# Fitting an antibody to a DUF1488 family protein

This site poses a problem of mixed chemistry. Greasy side chains and open backbone groups sit among acidic and basic residues, across both helices and loops. A binder has to cover the nonpolar surface while finding partners for the polar groups it takes away from water.

The target is a DUF1488 family protein from Caballeronia, possibly a single domain of it, and the binder is an antibody Fv. All structures and binding outcomes here are computed, not measured.

Target sequence: MSADQRGVTFVLASKYGSVECTILRATLEACFWLPPNADDAKTLKIFHDGADRIQAIALRKLLAHPAARLELTTADFLRG

Starting design: VH: EVQLVESGGGLVQPGKSLKLSCEASGFKFSSDLMHWVRQAPGRGLESVAYIRDDEDDLKYADAVKGRFTVSRDNAKNLLFLQMNILKSEDTAMYYCARAYEAILYWGQGTMVTVSS VL: DIQMTQSPSSLPASLGDRVTINCQASQDSNRRLNWYQQKPGKAPKLLIYYTDRLADGVPSRFSGSGSGRDSSFTISSLESEDIGSYYCQQSDSGDITFGPGTKLEIK

Co-folded model of the target and the binder:
């Protein structure tokens, strides 16, 4: 699990294998209220606090659109 | 379903103290950013304070800094606002609000009236 | 700190009118802008979030749009139940700022 300017990259482990996922920084800002200039430590803390929901959304997206890599956008978390 | 219920409002004299509470249910309280927002009679909405899950993620409006303290008890799903040295301009409906995704979820409010 | 304006401050309108309320901020919120309706004595009710997304259960006659620092809120055909005050709100993490409000009245 790592943080950079693009977002947080993590591995989604499932009974169907492992997939590399990135949740975008803009998604963390909109949906997890991350400060826009948060450092990597703050970004990872907010990611960790929301990890159950992030992993659930990532799994849902993977099942609907199988891929070797996933990118989690704001649209993946918003209703409708 | 998300529910937020504020309590502790009332009529108090200037210079006195009052402690508001907000009881949360229907969500995981410990990781969400929580807000106190107020509205003076006939006026617009004003942010008062917010708190996440630690001391580094809290902030106060300038008008209340040094007089109000926001805190939370995650084991009991409670958010607090300790209001000291109350002034007549603090008269307002006080709302508890939860930040979740791109949305604020609001309680119904508790009225605070500061008058002699 | 973010400064926000709304126009108009008071809006008399007739049933069936198309109503537009504008909101301008001193900073771009990267689409983190919401619109609320408030009835007297009640908490604000979310109508539009993330600039242009309709909240659950909100009629489709309500819509939002915007780019950069400018946002607008539209009621396509005014109904009597739409009377109330309307606020825009943007966020920068926990720092939330509300517009001054627009009072919508039937004339």
């Amino acid at each position: 699990m790592s943080a950079d300017q693009r977002g947080v990259t993590f591995v989604l482990a499932s009974k169907y294998g492992s997939v590399e996922c990135t949740i975008l920084r803009a998604t963390l800002e909109a949906c997890f209220w991350l400060p826009p200039n948060a450092d990597d430590a703050k970004t990872l803390k907010i990611f960790h606090d929301g990890a159950d929901r992030i992993q659930a959304i990532a799994l849902r997206k993977l099942l609907a659109h199988p891929a070797a890599r996933l990118e989690l956008t704001t649209a993946d978390f918003l209703r409708g | 379903e998300v529910q937020l219920v504020e309590s502790g409002g009332g009529l108090v004299q200037p210079g006195k103290s009052l402690k508001l509470s907000c009881e949360a249910s229907g969500f995981k309280f410990s990781s969400d950013l929580m807000h106190w927002v107020r509205q003076a009679p006939g006026r617009g909405l004003e942010s008062v304070a917010y708190i996440r899950d630690d001391e580094d993620d809290l902030k106060y409006a300038d008008a209340v800094k040094g007089r109000f303290t926001v805190s939370r008890d995650n084991a009991k799903n409670l958010l607090f606002l300790q209001m000291n040295i109350l002034k007549s301009e603090d008269t307002a409906m006080y709302y508890c609000a939860r930040a979740y995704e791109a949305i604020l979820y609001w309680g119904q409010g508790t009225m605070v009236t500061v008058s002699s | 700190d973010i400064q926000m304006t709304q126009s108009p401050s008071s809006l008399p309108a007739s049933l069936g009118d198309r109503v537009t309320i504008n909101c301008q901020a001193s900073q771009d919120s990267n689409r983190r802008l919401n619109w609320y309706q408030q009835k007297p004595g009640k908490a604000p009710k979310l109508l539009i979030y993330y600039t242009d997304r309709l909240a659950d259960g909100v009629p489709s006659r309500f819509s939002g749009s915007g780019s950069g620092r400018d946002s607008s809120f539209t009621i396509s055909s005014l109904e009597s139940e739409d009377i109330g005050s309307y606020y825009c709100q943007q966020s920068d993490s926990g720092d939330i700022t509300f517009g001054p409000g627009t009072k919508l009245e039937i004339k």

Numbering runs sequentially along each chain, rather than by an antibody convention. Binder residues are marked heavy or light. Each candidate is made from the reference, the best design so far, and is compared with it. Changes carry forward only if the candidate improves on it.

## Heavy E101Y

Heavy E101, in CDR-H3, forms a salt bridge with target R53, rests against target C31, and hydrogen bonds through its backbone to target C31 and W33. Put simply, tyrosine here is predicted to make this binder stick much less tightly. No reliable bound structure emerges. A bulky ring probably fits poorly in this closely coordinated spot.

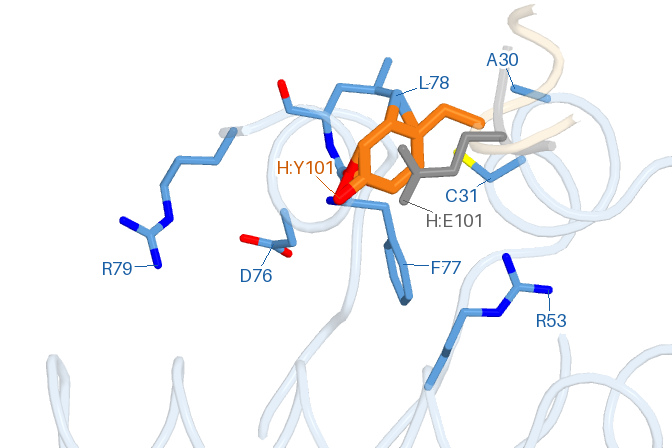
Heavy E101Y near target C31, R53 and L78, with the old side chain gray, the new one orange and target residues blue. Each close-up shows one of several predicted models, with close polar atoms joined by dashes; the text counts only contacts that most of the models share.

## Light S91P

Light S91, in CDR-L3, lies against target W33. Our model suggests that proline here hinders recognition of the target. The binding position becomes uncertain. Proline restricts the backbone and lacks an amide hydrogen, so it may distort the loop beside the tryptophan.

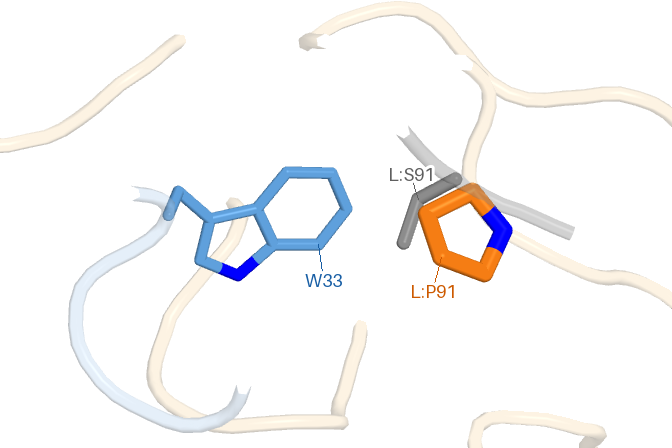
Light S91P beside target W33.

## Heavy Y100E

Heavy Y100, in CDR-H3, both leans on target R53 and hydrogen bonds to it. For this binder, glutamate is predicted to hinder binding severely, and the complex cannot be modelled with confidence. An acid next to arginine looks attractive on paper, but it apparently cannot replace the aromatic ring.

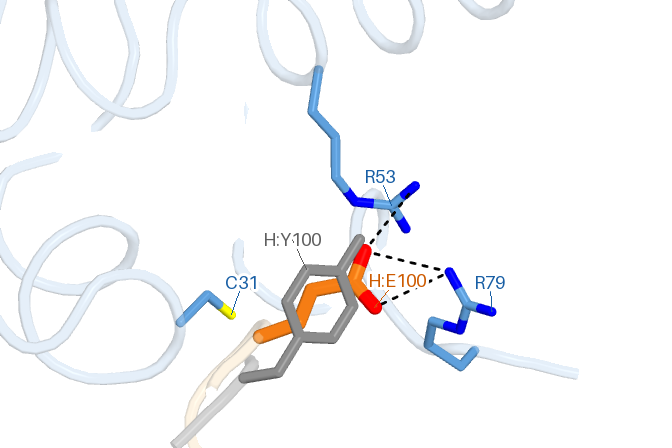
Heavy Y100E with target C31, R53 and R79.

## Light R32N and light R53N

Light R32, in CDR-L1, pairs with target E29 and touches target A30. Light R53, in CDR-L2, rests on target L78. With asparagine at both, the binder is expected to stick far less tightly, and it finds no convincing placement. Asparagine lacks arginine's reach and charge, but we cannot tell which change matters more.

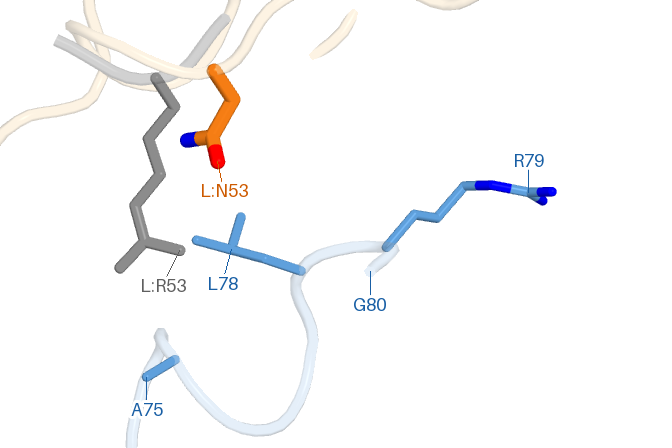
Light R53N near target A75, L78 and R79.

## Heavy D54Y and light R32I

Heavy D54, in CDR-H2, makes a salt bridge with target K45, as light R32 does with target E29. Our model suggests that tyrosine and isoleucine at these positions greatly hinder recognition. Again there is no dependable complex to inspect. Light R32 is common to this pair and the previous one, which makes it a suspect without isolating its effect.

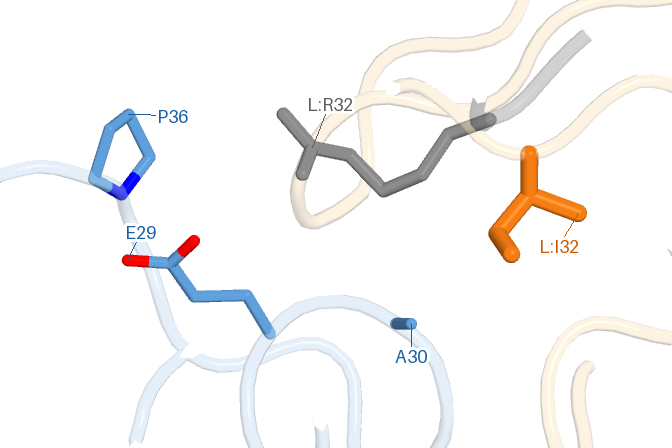
Light R32I with target E29, A30 and P36.

## Heavy I103G and light S91R

Heavy I103, in CDR-H3, only grazes target W33 and R79, while light S91 sits against target W33. For this binder, the pair of changes is roughly binding-neutral in the prediction, so neither is kept.

Light R91 keeps the tryptophan contact and hydrogen bonds to the backbone of target E29 and A30. However, heavy E101 loses its backbone bond to target C31, light R32 leaves target A30, and light D56 loses its salt bridge with target R79. Gains and losses may cancel.

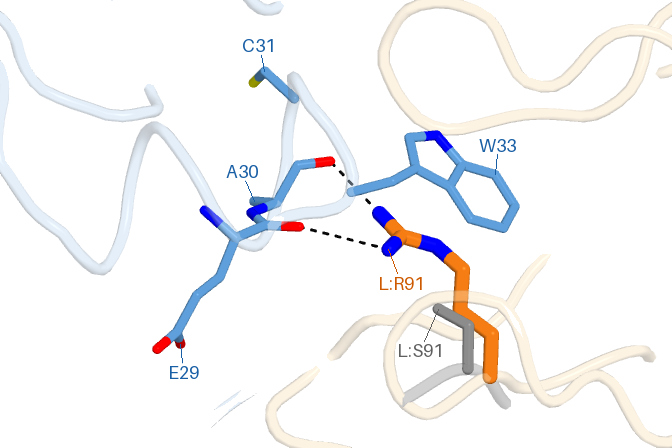
Light S91R with target E29, A30, C31 and W33.

## Heavy Y105H

Heavy Y105, at the end of CDR-H3, brushes target R79. Put simply, with histidine the binder is predicted to stick about as before. Heavy H105 makes no lasting contact, and light Y49 loses its hydrogen bond to the backbone of target R79. This edge of the interface seems to have some slack.

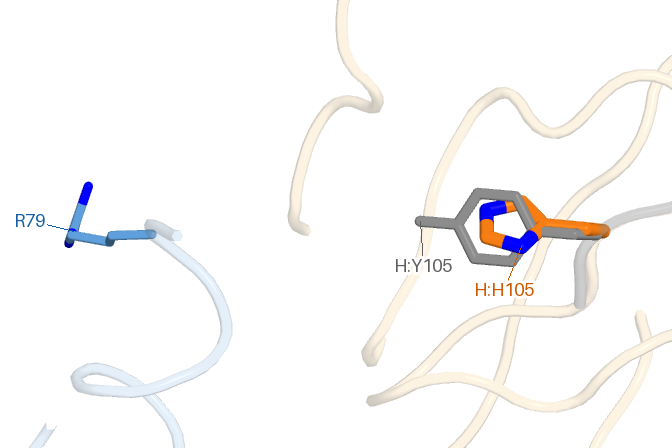
Heavy Y105H near target R79.

## Heavy S31K and heavy E101D

Heavy S31, in CDR-H1, scarcely reaches target D49. Heavy E101 engages target C31, W33 and R53. Our model suggests that these changes together enhance recognition, and the candidate becomes the reference.

Heavy K31 lies against target D49 and forms a salt bridge with it. Heavy D101 keeps the glutamate's interactions and also touches target L78, while heavy A102 gains a backbone hydrogen bond to target A30. The lysine supplies a complementary charge, and the shorter acid may let CDR-H3 settle closer. Either or both could account for the gain.

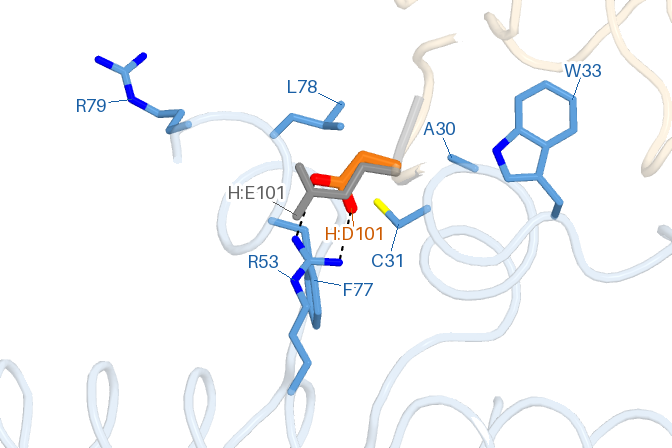
Heavy E101D among target C31, W33, R53 and L78.

## Light S91R

Light S91, which rests on target W33, now changes to arginine alone. For this binder, the change helps predicted binding, and it joins the reference.

Light R91 covers target A30 and W33 and hydrogen bonds to the backbone of target E29 and A30. Heavy H35 gains contact with target W33 and heavy D54 pairs with target K42, although the recent contacts of heavy D101 with target L78 and heavy A102 with target A30 disappear. Arginine probably suits this spot because it can donate hydrogen bonds to carbonyls near a helix end. Its earlier neutral showing came with heavy I103G and a different reference, so context appears to matter.

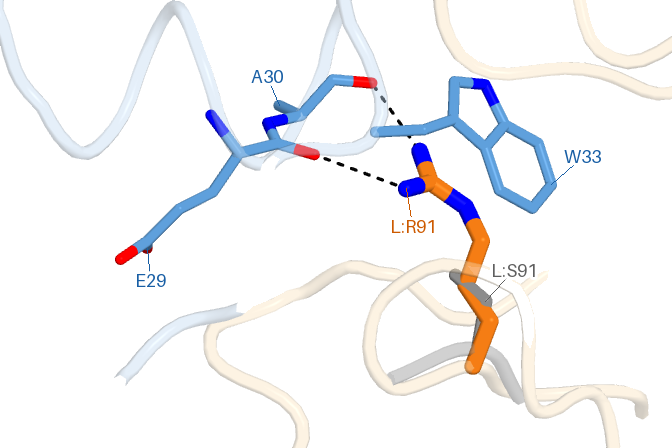
Light S91R beside target E29, A30 and W33.

## Heavy D101N

Heavy D101 holds target R53 through a salt bridge, and target C31 and W33 through its backbone. Put simply, asparagine is expected to leave the binder sticking about as tightly, so aspartate stays.

Heavy N101 keeps the backbone bonds and hydrogen bonds to target R53 and the backbone of target F77. Taken with the tyrosine result, this suggests that a modestly sized polar side chain matters more here than a full charge.

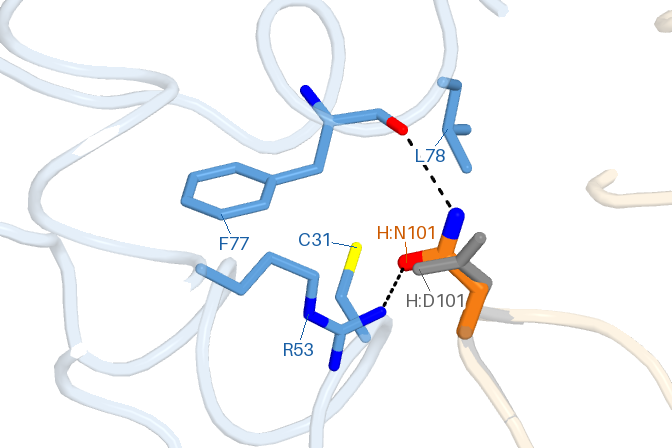
Heavy D101N with target C31, R53, F77 and L78.

## Heavy D53A and heavy Y100R

Heavy D53, in CDR-H2, pairs with target K45 but also sits near the like charge of target D49. Heavy Y100 lies beside target R53. Our model suggests that alanine and arginine at these positions strongly hinder recognition.

Heavy A53 gives up the salt bridge, and heavy R100 brings positive charge close to target R53. Heavy R52 also loses its bond to the backbone of target F32, and heavy D54 its pairing with target K42. A new salt bridge from heavy K28 to target D52 evidently does not compensate. Either change could be responsible.

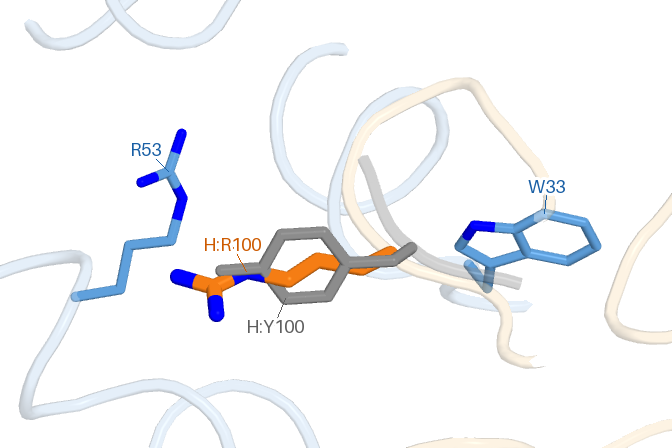
Heavy Y100R near target W33 and R53.

## Light G94L

Light G94, in CDR-L3, has no side chain and makes only glancing contact with target W33. For this binder, leucine is predicted to help binding, and it is carried forward.

Light L94 nestles against target W33 and P35. Heavy R52 now also touches target W33, and light R32 packs against target E29, while heavy H35, light Y50 and light D92 each give up some contact. The likely benefit is the burial of nonpolar tryptophan and proline surface that glycine cannot cover.

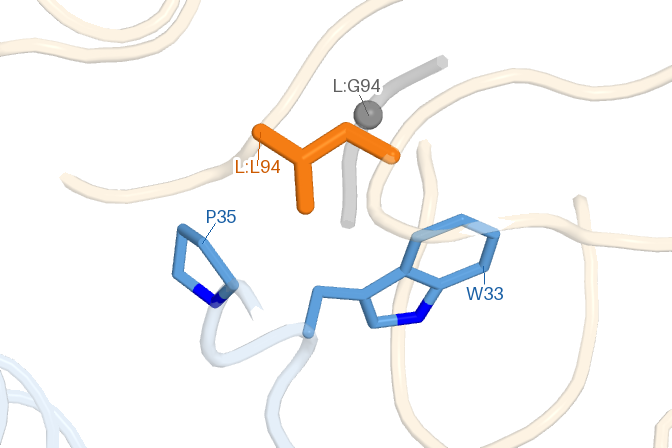
Light G94L with target W33 and P35.

## Heavy R52Y

Heavy R52, in CDR-H2, hydrogen bonds to the backbone of target F32 and W33 and rests on target W33 and I46. It also lies near the positive charges of target K42 and K45. Put simply, tyrosine is predicted to make this binder stick much less tightly.

Heavy Y52 keeps the hydrogen bonds and the contact with target I46, and it removes the like charge, but no longer packs against target W33. The contacts do little to explain so large a drop.

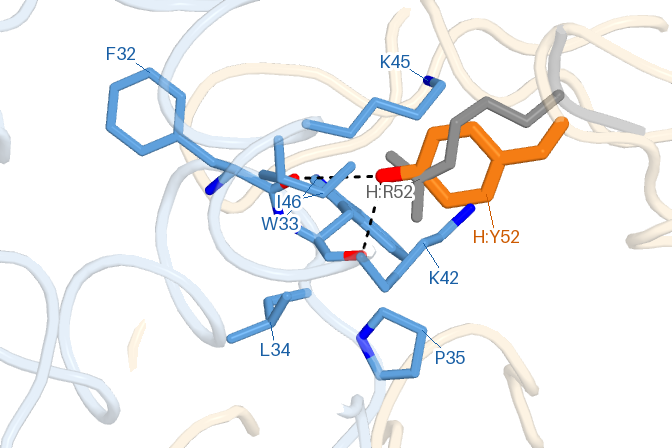
Heavy R52Y among target F32, W33, K42, K45 and I46.

## Light Y49R

Light Y49, a framework residue, lies across target L78 and R79 and hydrogen bonds to the backbone of the latter. Our model suggests that arginine here hinders recognition.

Light R49 still touches target L78 and bonds to its backbone, but it lets go of target R79, which also loses its salt bridge with light D56. A positive side chain is probably a poorer neighbour for that target arginine than an aromatic ring.

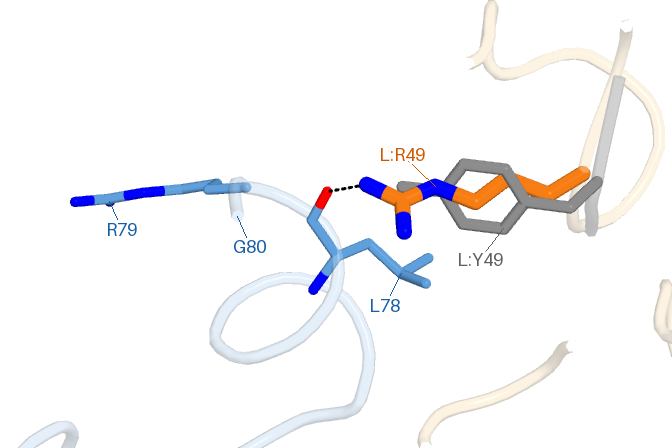
Light Y49R beside target L78, R79 and G80.

## Heavy I103S

Heavy I103 has only a marginal contact with target W33. For this binder, serine is about binding-neutral in the model and is not adopted. Heavy S103 is just as peripheral, which suggests that the isoleucine contributes little directly.

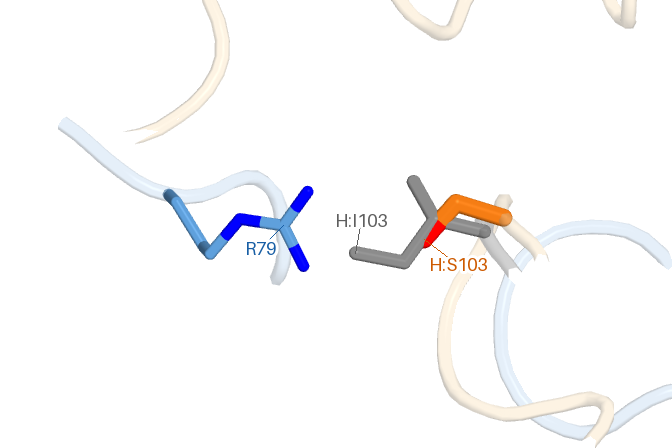
Heavy I103S near target R79.

## Heavy A102F

Heavy A102, in CDR-H3, just skims target A30, C31 and L78. Put simply, phenylalanine is expected to make the binder stick about as before, so alanine stays.

The ring packs against all of these, plus target T74 and F77. Meanwhile heavy L104 comes off target W33, and light R32 loses its hold on target E29. Filling this space seems to cost as much elsewhere as it gains.

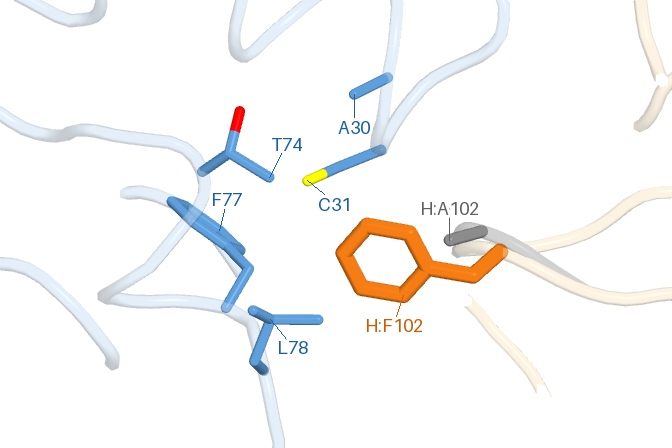
Heavy A102F among target A30, C31, T74, F77 and L78.

## Heavy Y100D

In the current reference, heavy Y100 touches target W33 and R53 only lightly. Our model suggests that aspartate here severely hinders recognition.

Heavy D100 forms no salt bridge with target R53. Heavy D54 gains one with target K45, but light R32 separates from target E29. Every charged replacement at heavy 100 has fared badly, although arginine came with another change. The tyrosine's sparse contacts do not explain this, and its ring may instead support the shape of CDR-H3.

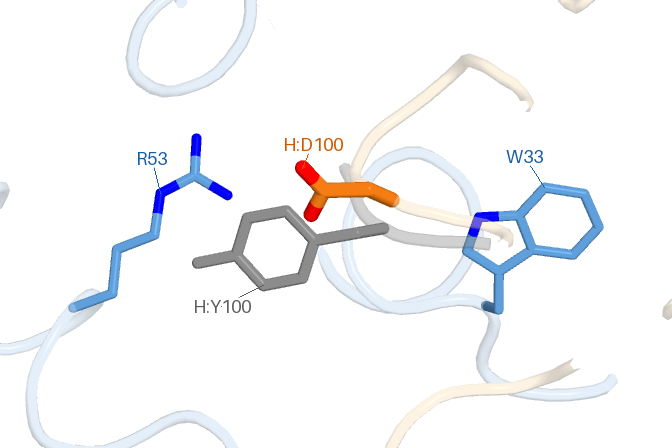
Heavy Y100D with target W33 and R53.

## Heavy R52Y and light D95P

Heavy R52 engages target F32, W33 and I46, whereas light D95, in CDR-L3, has no persistent target contact. For this binder, the two changes together hinder predicted binding, and the reference stands.

Heavy Y52 bonds to the backbone of target W33 but not F32, and touches target P35, K42 and I46. Light P95 stays clear of the target. Light L94 leaves target P35, while heavy Y100 regains its hydrogen bond to target R53. The drop is smaller than with heavy R52Y alone, so the proline may soften it indirectly.

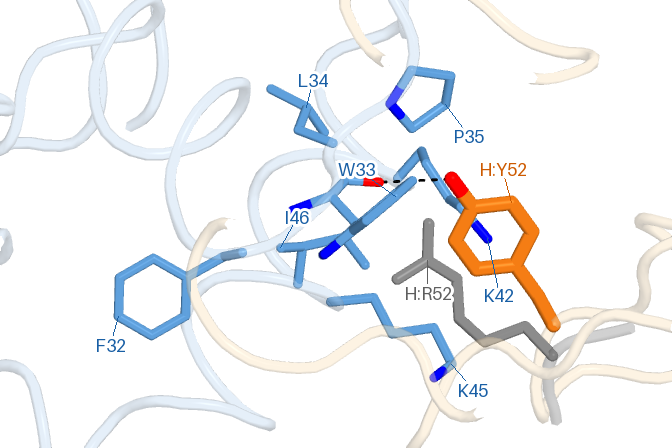
Heavy R52Y with target F32, W33, P35, K42 and I46.

## The resulting design

The best design carries heavy S31K, heavy E101D, light S91R and light G94L. It is predicted to bind far better than the starting design, with a confidently modelled interface.

Final sequence: VH: EVQLVESGGGLVQPGKSLKLSCEASGFKFSKDLMHWVRQAPGRGLESVAYIRDDEDDLKYADAVKGRFTVSRDNAKNLLFLQMNILKSEDTAMYYCARAYDAILYWGQGTMVTVSS VL: DIQMTQSPSSLPASLGDRVTINCQASQDSNRRLNWYQQKPGKAPKLLIYYTDRLADGVPSRFSGSGSGRDSSFTISSLESEDIGSYYCQQRDSLDITFGPGTKLEIK

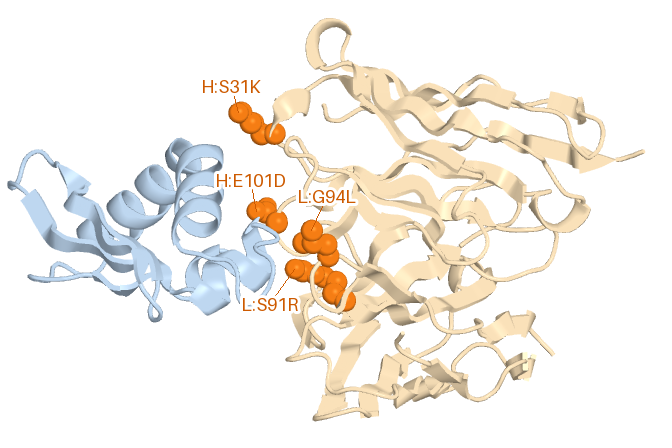
The whole final complex, with the target pale blue, the binder pale orange and side chains that differ from the start shown as orange spheres.

## What this target wants

The predictions favor a binder that surrounds target W33, using nonpolar side chains at heavy L33, A99 and L104 and light L94 and I96. They also favor partners for the nearby target backbone: arginine at light 91 for target E29 and A30, arginine at heavy 52 for target F32 and W33, and a compact polar residue at heavy 101, whose backbone meets target C31 and W33 while its side chain faces target R53.

Around this centre, the favored design matches charges. Heavy D53, D54 and D57 face target K42 and K45, heavy K31 faces target D49, light R32 faces target E29, and light D56 faces target R79, although none of these is tested alone. Tyrosine is preferred at heavy 100, and at light 49, where it covers target L78 and R79. Heavy 102, 103 and 105 look more tolerant.

The predictions argue against charge at heavy 100, tyrosine at heavy 52 or 101, proline at light 91 and arginine at light 49. Extra contacts appear to pay only when the rest of the interface can accommodate them.